User: My target is HicB, a bacterial protein, or possibly a single domain of it. What site does my minibinder cover?

Target sequence: MNTLTYKGYIARIDADFNDGILVGRVTNTSDIIGFHGETISETTESFHAVIEEYLEDCKQKGKDPNKPYSGKFNLRLSPQLHSEIAAAAAKTGKSLNQWVVNELEKATHAI

Starting minibinder: SREEEIEREIRNILREAYRRDPEGYGRLAREPLKRVENPEARKFVFYELIVVGKLMPEGPYNLSLALSRMEKRGVSKEEILEIAKELLEEIKAQ

This is the structural model for those sequences.
Amino acid sequence: MNTLTYKGYIARIDADFNDGILVGRVTNTSDIIGFHGETISETTESFHAVIEEYLEDCKQKGKDPNKPYSGKFNLRLSPQLHSEIAAAAAKTGKSLNQWVVNELEKATHAI
Amino acid sequence: SREEEIEREIRNILREAYRRDPEGYGRLAREPLKRVENPEARKFVFYELIVVGKLMPEGPYNLSLALSRMEKRGVSKEEILEIAKELLEEIKAQ
Repeated sequence: MNTLTYKGYIARIDADFNDGILVGRVTNTSDIIGFHGETISETTESFHAVIEEYLEDCKQKGKDPNKPYSGKFNLRLSPQLHSEIAAAAAKTGKSLNQWVVNELEKATHAI
Repeated sequence: SREEEIEREIRNILREAYRRDPEGYGRLAREPLKRVENPEARKFVFYELIVVGKLMPEGPYNLSLALSRMEKRGVSKEEILEIAKELLEEIKAQ
């Protein structure tokens, strides 16, 4: 799987063999933003261009752009839950972050 | 708004066209795309609207951005709507 990064946006590139083109899509936003190119170099330029056009389009329409997901966010937990997950992580030999990430992955896949 | 209504209509038509004939969707688009006389613009519209547009069933596809990119190349939303209508008619005629 081939990925590109620009201004915090991450895109995946796939080949469309039926139409003979590379198809890209941004993977870390809630909107699906697509682009294309005939070569790796052209597709990279297209990625940068579509992000710049997306940002300008949002500005002209007075809309906030989708910010790329950073992978970080803040949680507020009761002191009791915080203590409980810290203990659970320690029992399994994981940092608190590792333990929480593993549990979030399980919960996301269970949907 | 009127532009949002045109975009919604384009989205609905293209989703229906792809649902009806996912194998022929791109092939049958070639004739309606002849409405775009500039060959470079026609190629861009084919890839942007038809090929990249196959992402539309996968989630909240940003069609507004795609339409804006095609408009900068001289192809209006109204022309795109007509292309989409003709594509669906071609598929239904199969």

Expert: The site spans the target's strands, neighboring loops and a helix. It offers hydrophobic side chains such as Ile21, Val23 and Ile32, alongside His36, Arg25 and several acids, including Glu38, Glu53 and Asp57. The binder meets it mainly through helices 3 and 4 and the loop between them. All structures and binding outcomes here are computed, not measured. Each round makes replacements in the best binder so far, called the template.

User: Evaluate the effect of arginine 69 to valine on predicted affinity.

Expert: Predicted affinity increases, and this becomes the template. In helix 4, Val69 gives up arginine's salt bridge to target Glu53 and contact with target Val50, and simply rests against Glu53. Elsewhere, binder Tyr47 gains a hydrogen bond to target Glu38. A shift in how the binder sits may explain the gain, since the local contacts do not.

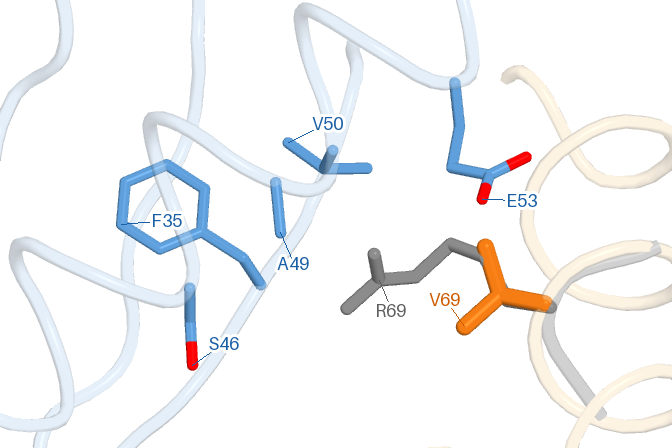
Arginine 69 (gray) to valine (orange), with target Phe35, Val50 and Glu53 (blue). Here and below, any dashes link polar atoms that lie close in one sampled model; a bond that most other predictions lack is treated as absent in the text.

User: Is combining alanine 29 to leucine, phenylalanine 46 to tryptophan, serine 68 to arginine and valine 69 to arginine likely to harm binding?

Expert: No, it is predicted to help, and all four replacements enter the template. Where Ser68 had no lasting contact, Arg68 forms a salt bridge with target Asp57 and a hydrogen bond to Gln60. Arg69 recovers its earlier contacts and adds a hydrogen bond to the target's Gly34 backbone. Positions 29 and 46 make no stable contact before or after. Positive charge plausibly suits the target's acidic helix, though no single replacement can take the credit.

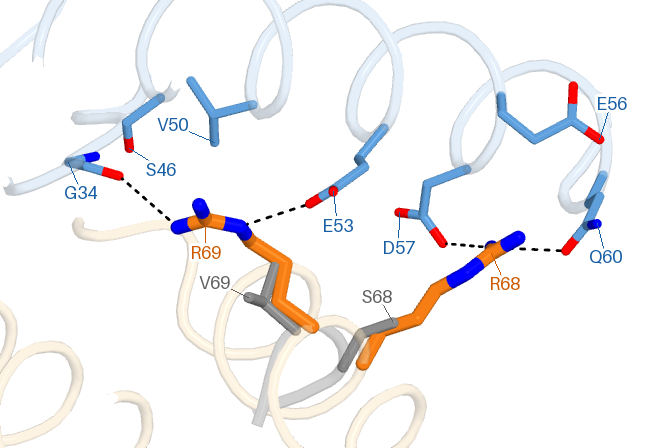
Valine 69 and serine 68 to arginine, with target Gly34, Glu53, Asp57 and Gln60.

User: Do glutamate 23 to alanine, glutamate 48 to leucine, tyrosine 61 to leucine and arginine 73 to glycine improve modelled binding?

Expert: No, the prediction is a regression. Leu48 cannot hydrogen-bond to target His36 as glutamate does. In the loop, Leu61 keeps target Ile32 but loses tyrosine's packing and hydrogen bond at Gly34. These losses may be the cause, since Ala23 retains its backbone bond and Arg73 was marginal.

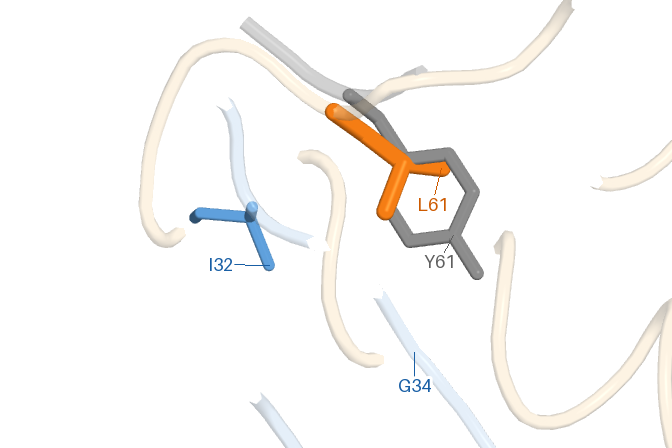
Tyrosine 61 to leucine, with target Ile32 and Gly34.

User: Suppose I introduce arginine 27 to asparagine, isoleucine 50 to tryptophan, arginine 68 to histidine and lysine 72 to asparagine. What happens?

Expert: Predicted binding decreases. Trp50 adds target Asp16 and Val23 to isoleucine's contacts, but His68 trades the salt bridge with target Asp57 for a hydrogen bond and loses Gln60. That may outweigh the extra packing. Positions 27 and 72 contribute little contact either way.

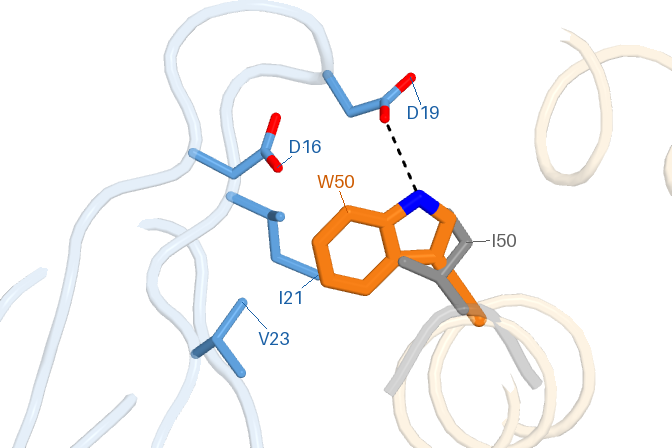
Isoleucine 50 to tryptophan, with target Asp16, Asp19, Ile21 and Val23.

User: Going by predicted affinity, is a variant with lysine 43 to glycine, lysine 54 to arginine, glutamate 58 to phenylalanine and lysine 72 to tyrosine worth synthesizing?

Expert: No, it is expected to bind worse. Arg54 preserves lysine's contacts and Tyr72 stays peripheral, but Gly43 loses the salt bridge to target Glu38, and Phe58 swaps the one to target Arg25 for packing. Glycine may also loosen helix 3.

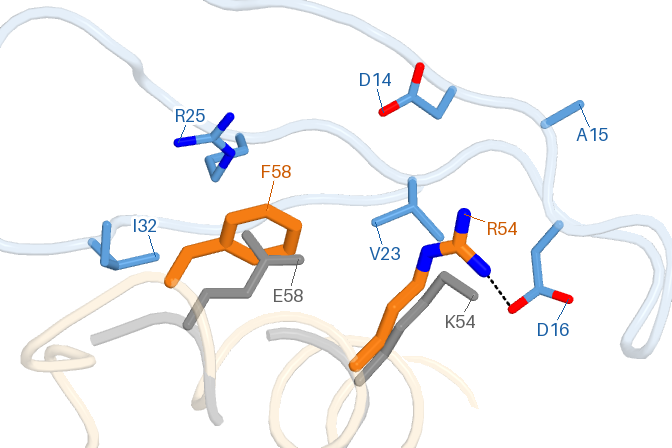
Lysine 54 to arginine and glutamate 58 to phenylalanine, with target Asp16, Val23 and Arg25.

User: How does glycine 59 to aspartate affect computed affinity?

Expert: Predicted affinity falls sharply. Asp59 presses against target Ile32, which glycine only grazes, while binder Tyr61 loses target Gly34 and binder Leu55 loses target Val23. This loop probably needs glycine's small size or backbone freedom, and a charge is a poor neighbor for isoleucine.

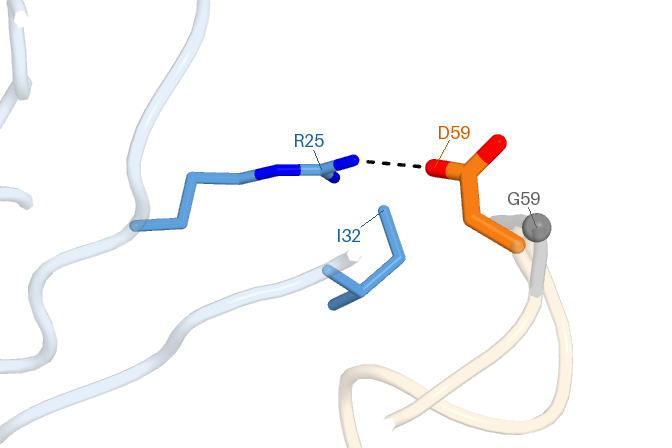
Glycine 59 to aspartate, with target Arg25 and Ile32.

User: Are proline 22 to threonine, glutamate 23 to glutamine, tyrosine 47 to glutamine and valine 51 to tyrosine likely to be harmful together?

Expert: Yes, the predicted harm is large. Gln47 keeps target His36 but loses tyrosine's hold on Ile21 and Glu38. Tyr51 reaches the target's Gly24 backbone, yet binder positions 50, 54 and 55 all lose packing, suggesting that its bulk displaces helix 3. The loop carrying Thr22 and Gln23 also loses its hydrogen bond to target Asn18.

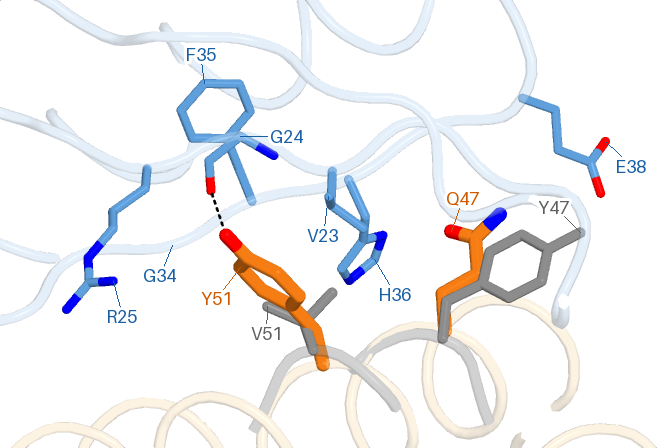
Valine 51 to tyrosine and tyrosine 47 to glutamine, with target Val23, Gly24, His36 and Glu38.

User: Is a variant with glutamate 48 to glutamine, lysine 54 to phenylalanine, glutamate 58 to serine and tyrosine 61 to methionine an improvement?

Expert: No, it is a modelled regression. Phe54 spreads over more of the target's strand but loses the Asp16 salt bridge, and Ser58 offers target Arg25 only a hydrogen bond. Gln48 and Met61 lose the bonds to target His36 and Gly34. Added packing apparently fails to replace these polar pairings.

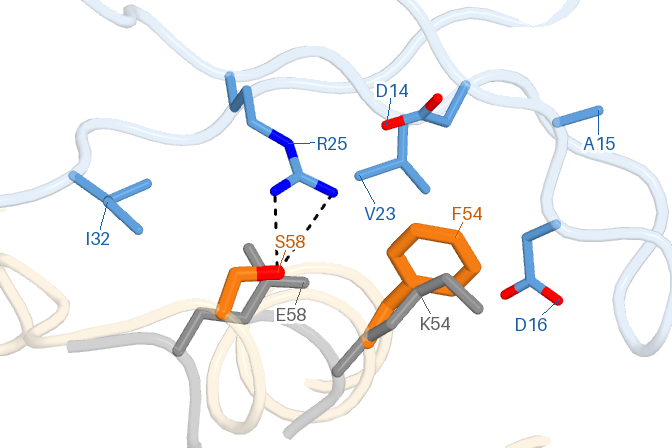
Lysine 54 to phenylalanine and glutamate 58 to serine, with target Asp16, Val23 and Arg25.

User: What happens with glutamate 23 to arginine, lysine 43 to proline, tyrosine 47 to isoleucine and glutamate 58 to phenylalanine?

Expert: Computed binding decreases. Arg23 keeps the backbone bond to target Asn18, but Pro43 and Ile47 both let go of target Glu38, and Phe58 again removes the salt bridge to target Arg25. Proline may strain the helix too.

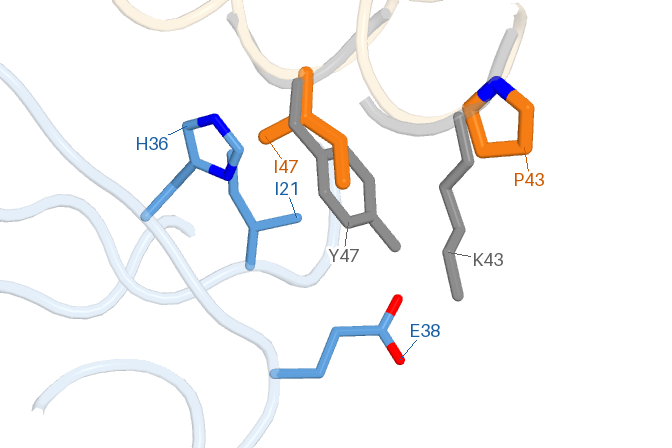
Tyrosine 47 to isoleucine and lysine 43 to proline, with target Ile21, His36 and Glu38.

User: Is it worth making glutamate 23 to leucine, leucine 55 to methionine, glutamate 58 to glutamine and leucine 65 to alanine?

Expert: No, weaker binding is predicted. Ala65 is too short to cover target Ile33, Glu53 and Tyr54 as leucine does. Met55 shifts from target Val23 toward Gly34, and Gln58 meets target Arg25 without a charge, while Leu23 keeps its backbone bond. Lost hydrophobic packing is a plausible contributor.

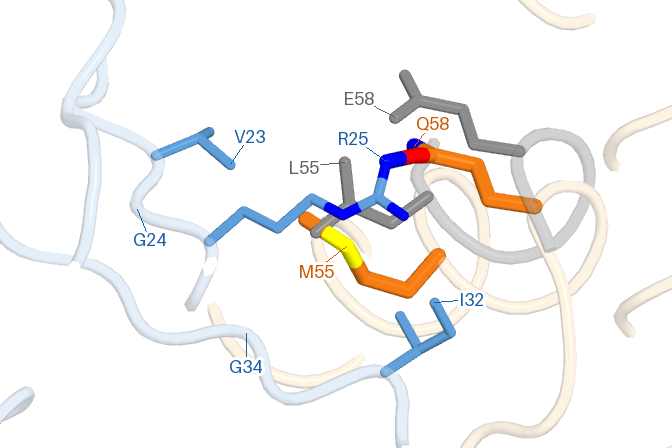
Leucine 55 to methionine and glutamate 58 to glutamine, with target Val23, Arg25 and Ile32.

User: Evaluate the effect of glutamate 58 to aspartate.

Expert: There is no discernible effect on predicted affinity, so the template stands. The shorter acid keeps the salt bridge with target Arg25, suggesting that either length serves when the charge remains.

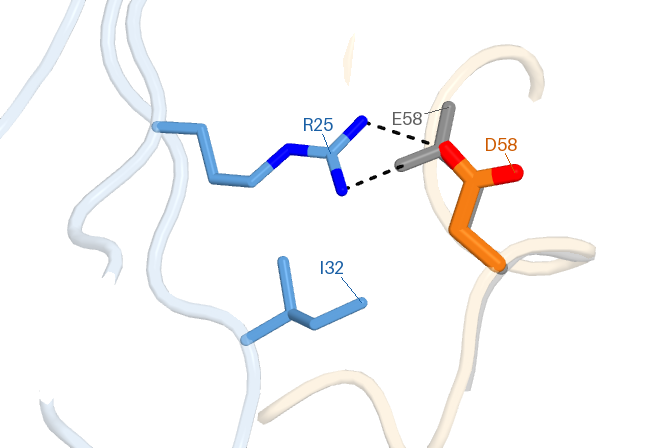
Glutamate 58 to aspartate, with target Arg25 and Ile32.

User: Would glutamate 58 to isoleucine, serine 64 to alanine, arginine 69 to valine and arginine 73 to lysine be expected to harm binding?

Expert: Yes, harm is predicted. Ile58 and Val69 lose the salt bridges to target Arg25 and Glu53, Ala64 loses the hydrogen bond to target Lys61, and Lys73 makes no lasting contact. Val69 alone gives a predicted gain in the first round, so the cost may come from its companions or the changed template.

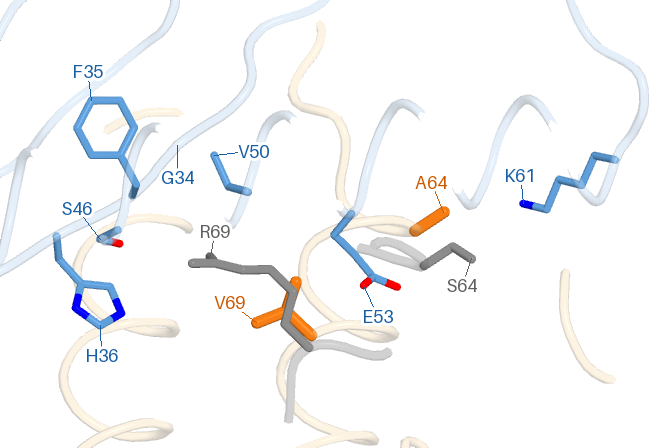
Arginine 69 to valine and serine 64 to alanine, with target Gly34, Glu53 and Lys61.

User: Does glutamate 48 to aspartate represent an improvement?

Expert: No, predicted binding is neither better nor worse. Asp48 still hydrogen-bonds to target His36, which may be enough. Binder Arg69 loses its bond to target Gly34 without evident cost.

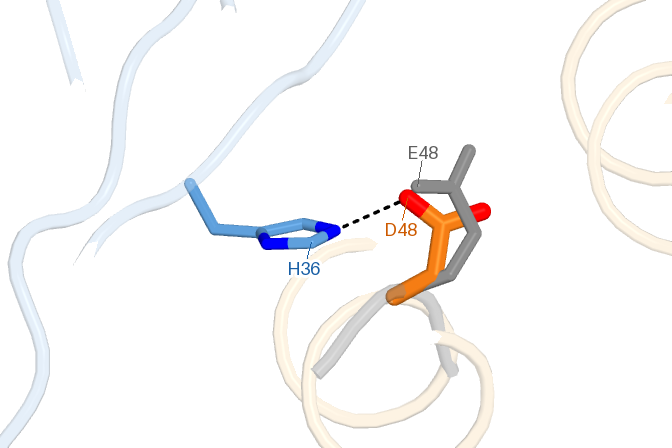
Glutamate 48 to aspartate, with target His36.

User: What if I introduce phenylalanine 44 to glutamine, lysine 54 to histidine, leucine 55 to serine and arginine 69 to histidine?

Expert: Predicted binding drops steeply. Gln44 hardly reaches target His36, where phenylalanine sits, and Ser55 abandons target Val23 and Ile32. His54 and His69 reduce the salt bridges with target Asp16 and Glu53 to hydrogen bonds. Binder Glu48 and Glu58 also lose their polar pairings, suggesting a broadly loosened interface.

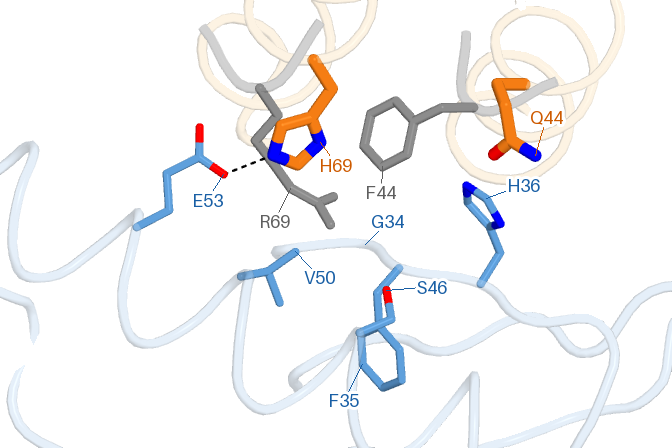
Arginine 69 to histidine and phenylalanine 44 to glutamine, with target His36, Val50 and Glu53.

User: Is lysine 54 to valine worth synthesizing if I am choosing by predicted affinity?

Expert: Probably not, as modelled binding looks unchanged. Val54 gives up the salt bridge to target Asp16 and packing against Val23, so these contacts seem dispensable. Binder Tyr61's hydrogen bond to target Gly34 also disappears without clear penalty.

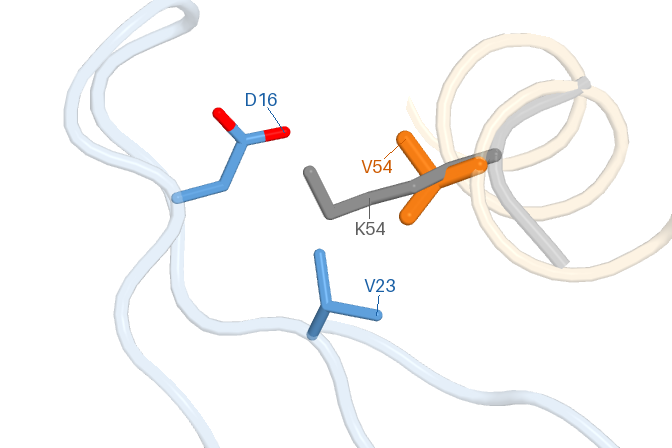
Lysine 54 to valine, with target Asp16 and Val23.

User: Evaluate proline 22 to leucine.

Expert: Computed affinity shows no clear change. Either loop residue only brushes target Asn18, probably leaving little to gain or lose.

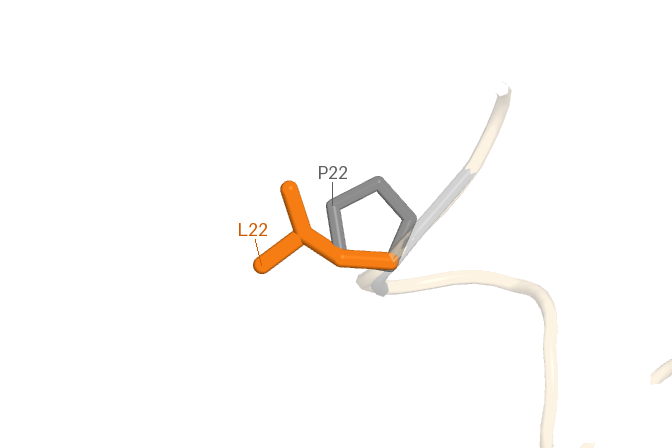
Proline 22 to leucine, with no target residue near enough to draw.

User: Is lysine 72 to glycine likely to be harmful?

Expert: No, it is predicted to be neutral. Lys72 in helix 4 just skims target Glu53, so removing its side chain sacrifices little contact.

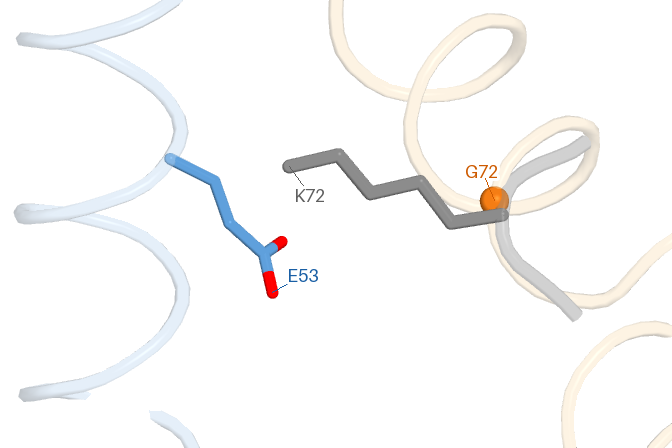
Lysine 72 to glycine, with target Glu53.

User: Which design is best overall, and what does this target want?

Expert: The template from the second round is best, with far better predicted binding than the start. It carries Leu29, Trp46 and Arg68, with the original Arg69 restored.

Final sequence: SREEEIEREIRNILREAYRRDPEGYGRLLREPLKRVENPEARKFVWYELIVVGKLMPEGPYNLSLALRRMEKRGVSKEEILEIAKELLEEIKAQ

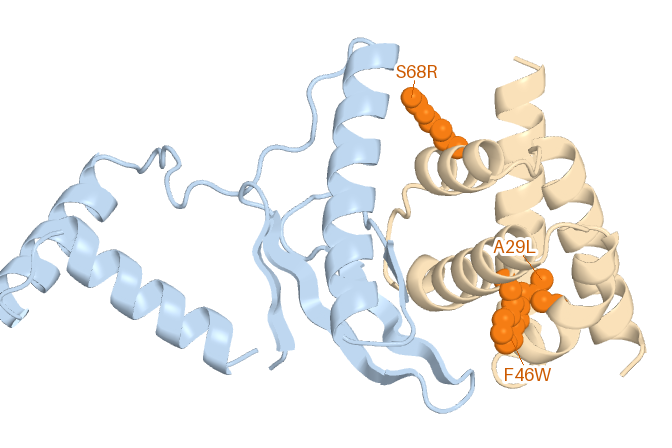
The final complex, with the target pale blue, the binder pale orange and side chains that differ from the start as orange spheres.

The predictions favor a closely fitted hydrophobic center bordered by matching charges, though much of the evidence comes from combined replacements. On the binder, that means aromatic Phe44 and Tyr47 over target His36, compact Val51, and Ile50, Leu55, Tyr61 and Leu65 covering nonpolar patches. The loop favors Gly59, beside binder Pro60 and Asn62, whose backbones hydrogen-bond to target Ile32.

Around that center, they favor binder Lys43 facing target Glu38, either acid at positions 48 and 58 facing target His36 and Arg25, and Ser64 facing target Lys61. Binder Arg68 and Arg69 complement target Asp57 and Glu53, although valine at 69 is predicted to do better in the starting design. Binder positions 22, 54 and 72 each tolerate the single replacement tried.

The predictions argue most directly against aspartate at 59. They also disfavor combinations that crowd position 51, strip away the hydrophobic side chains at 44, 47, 55 or 65, or remove the acid at 58.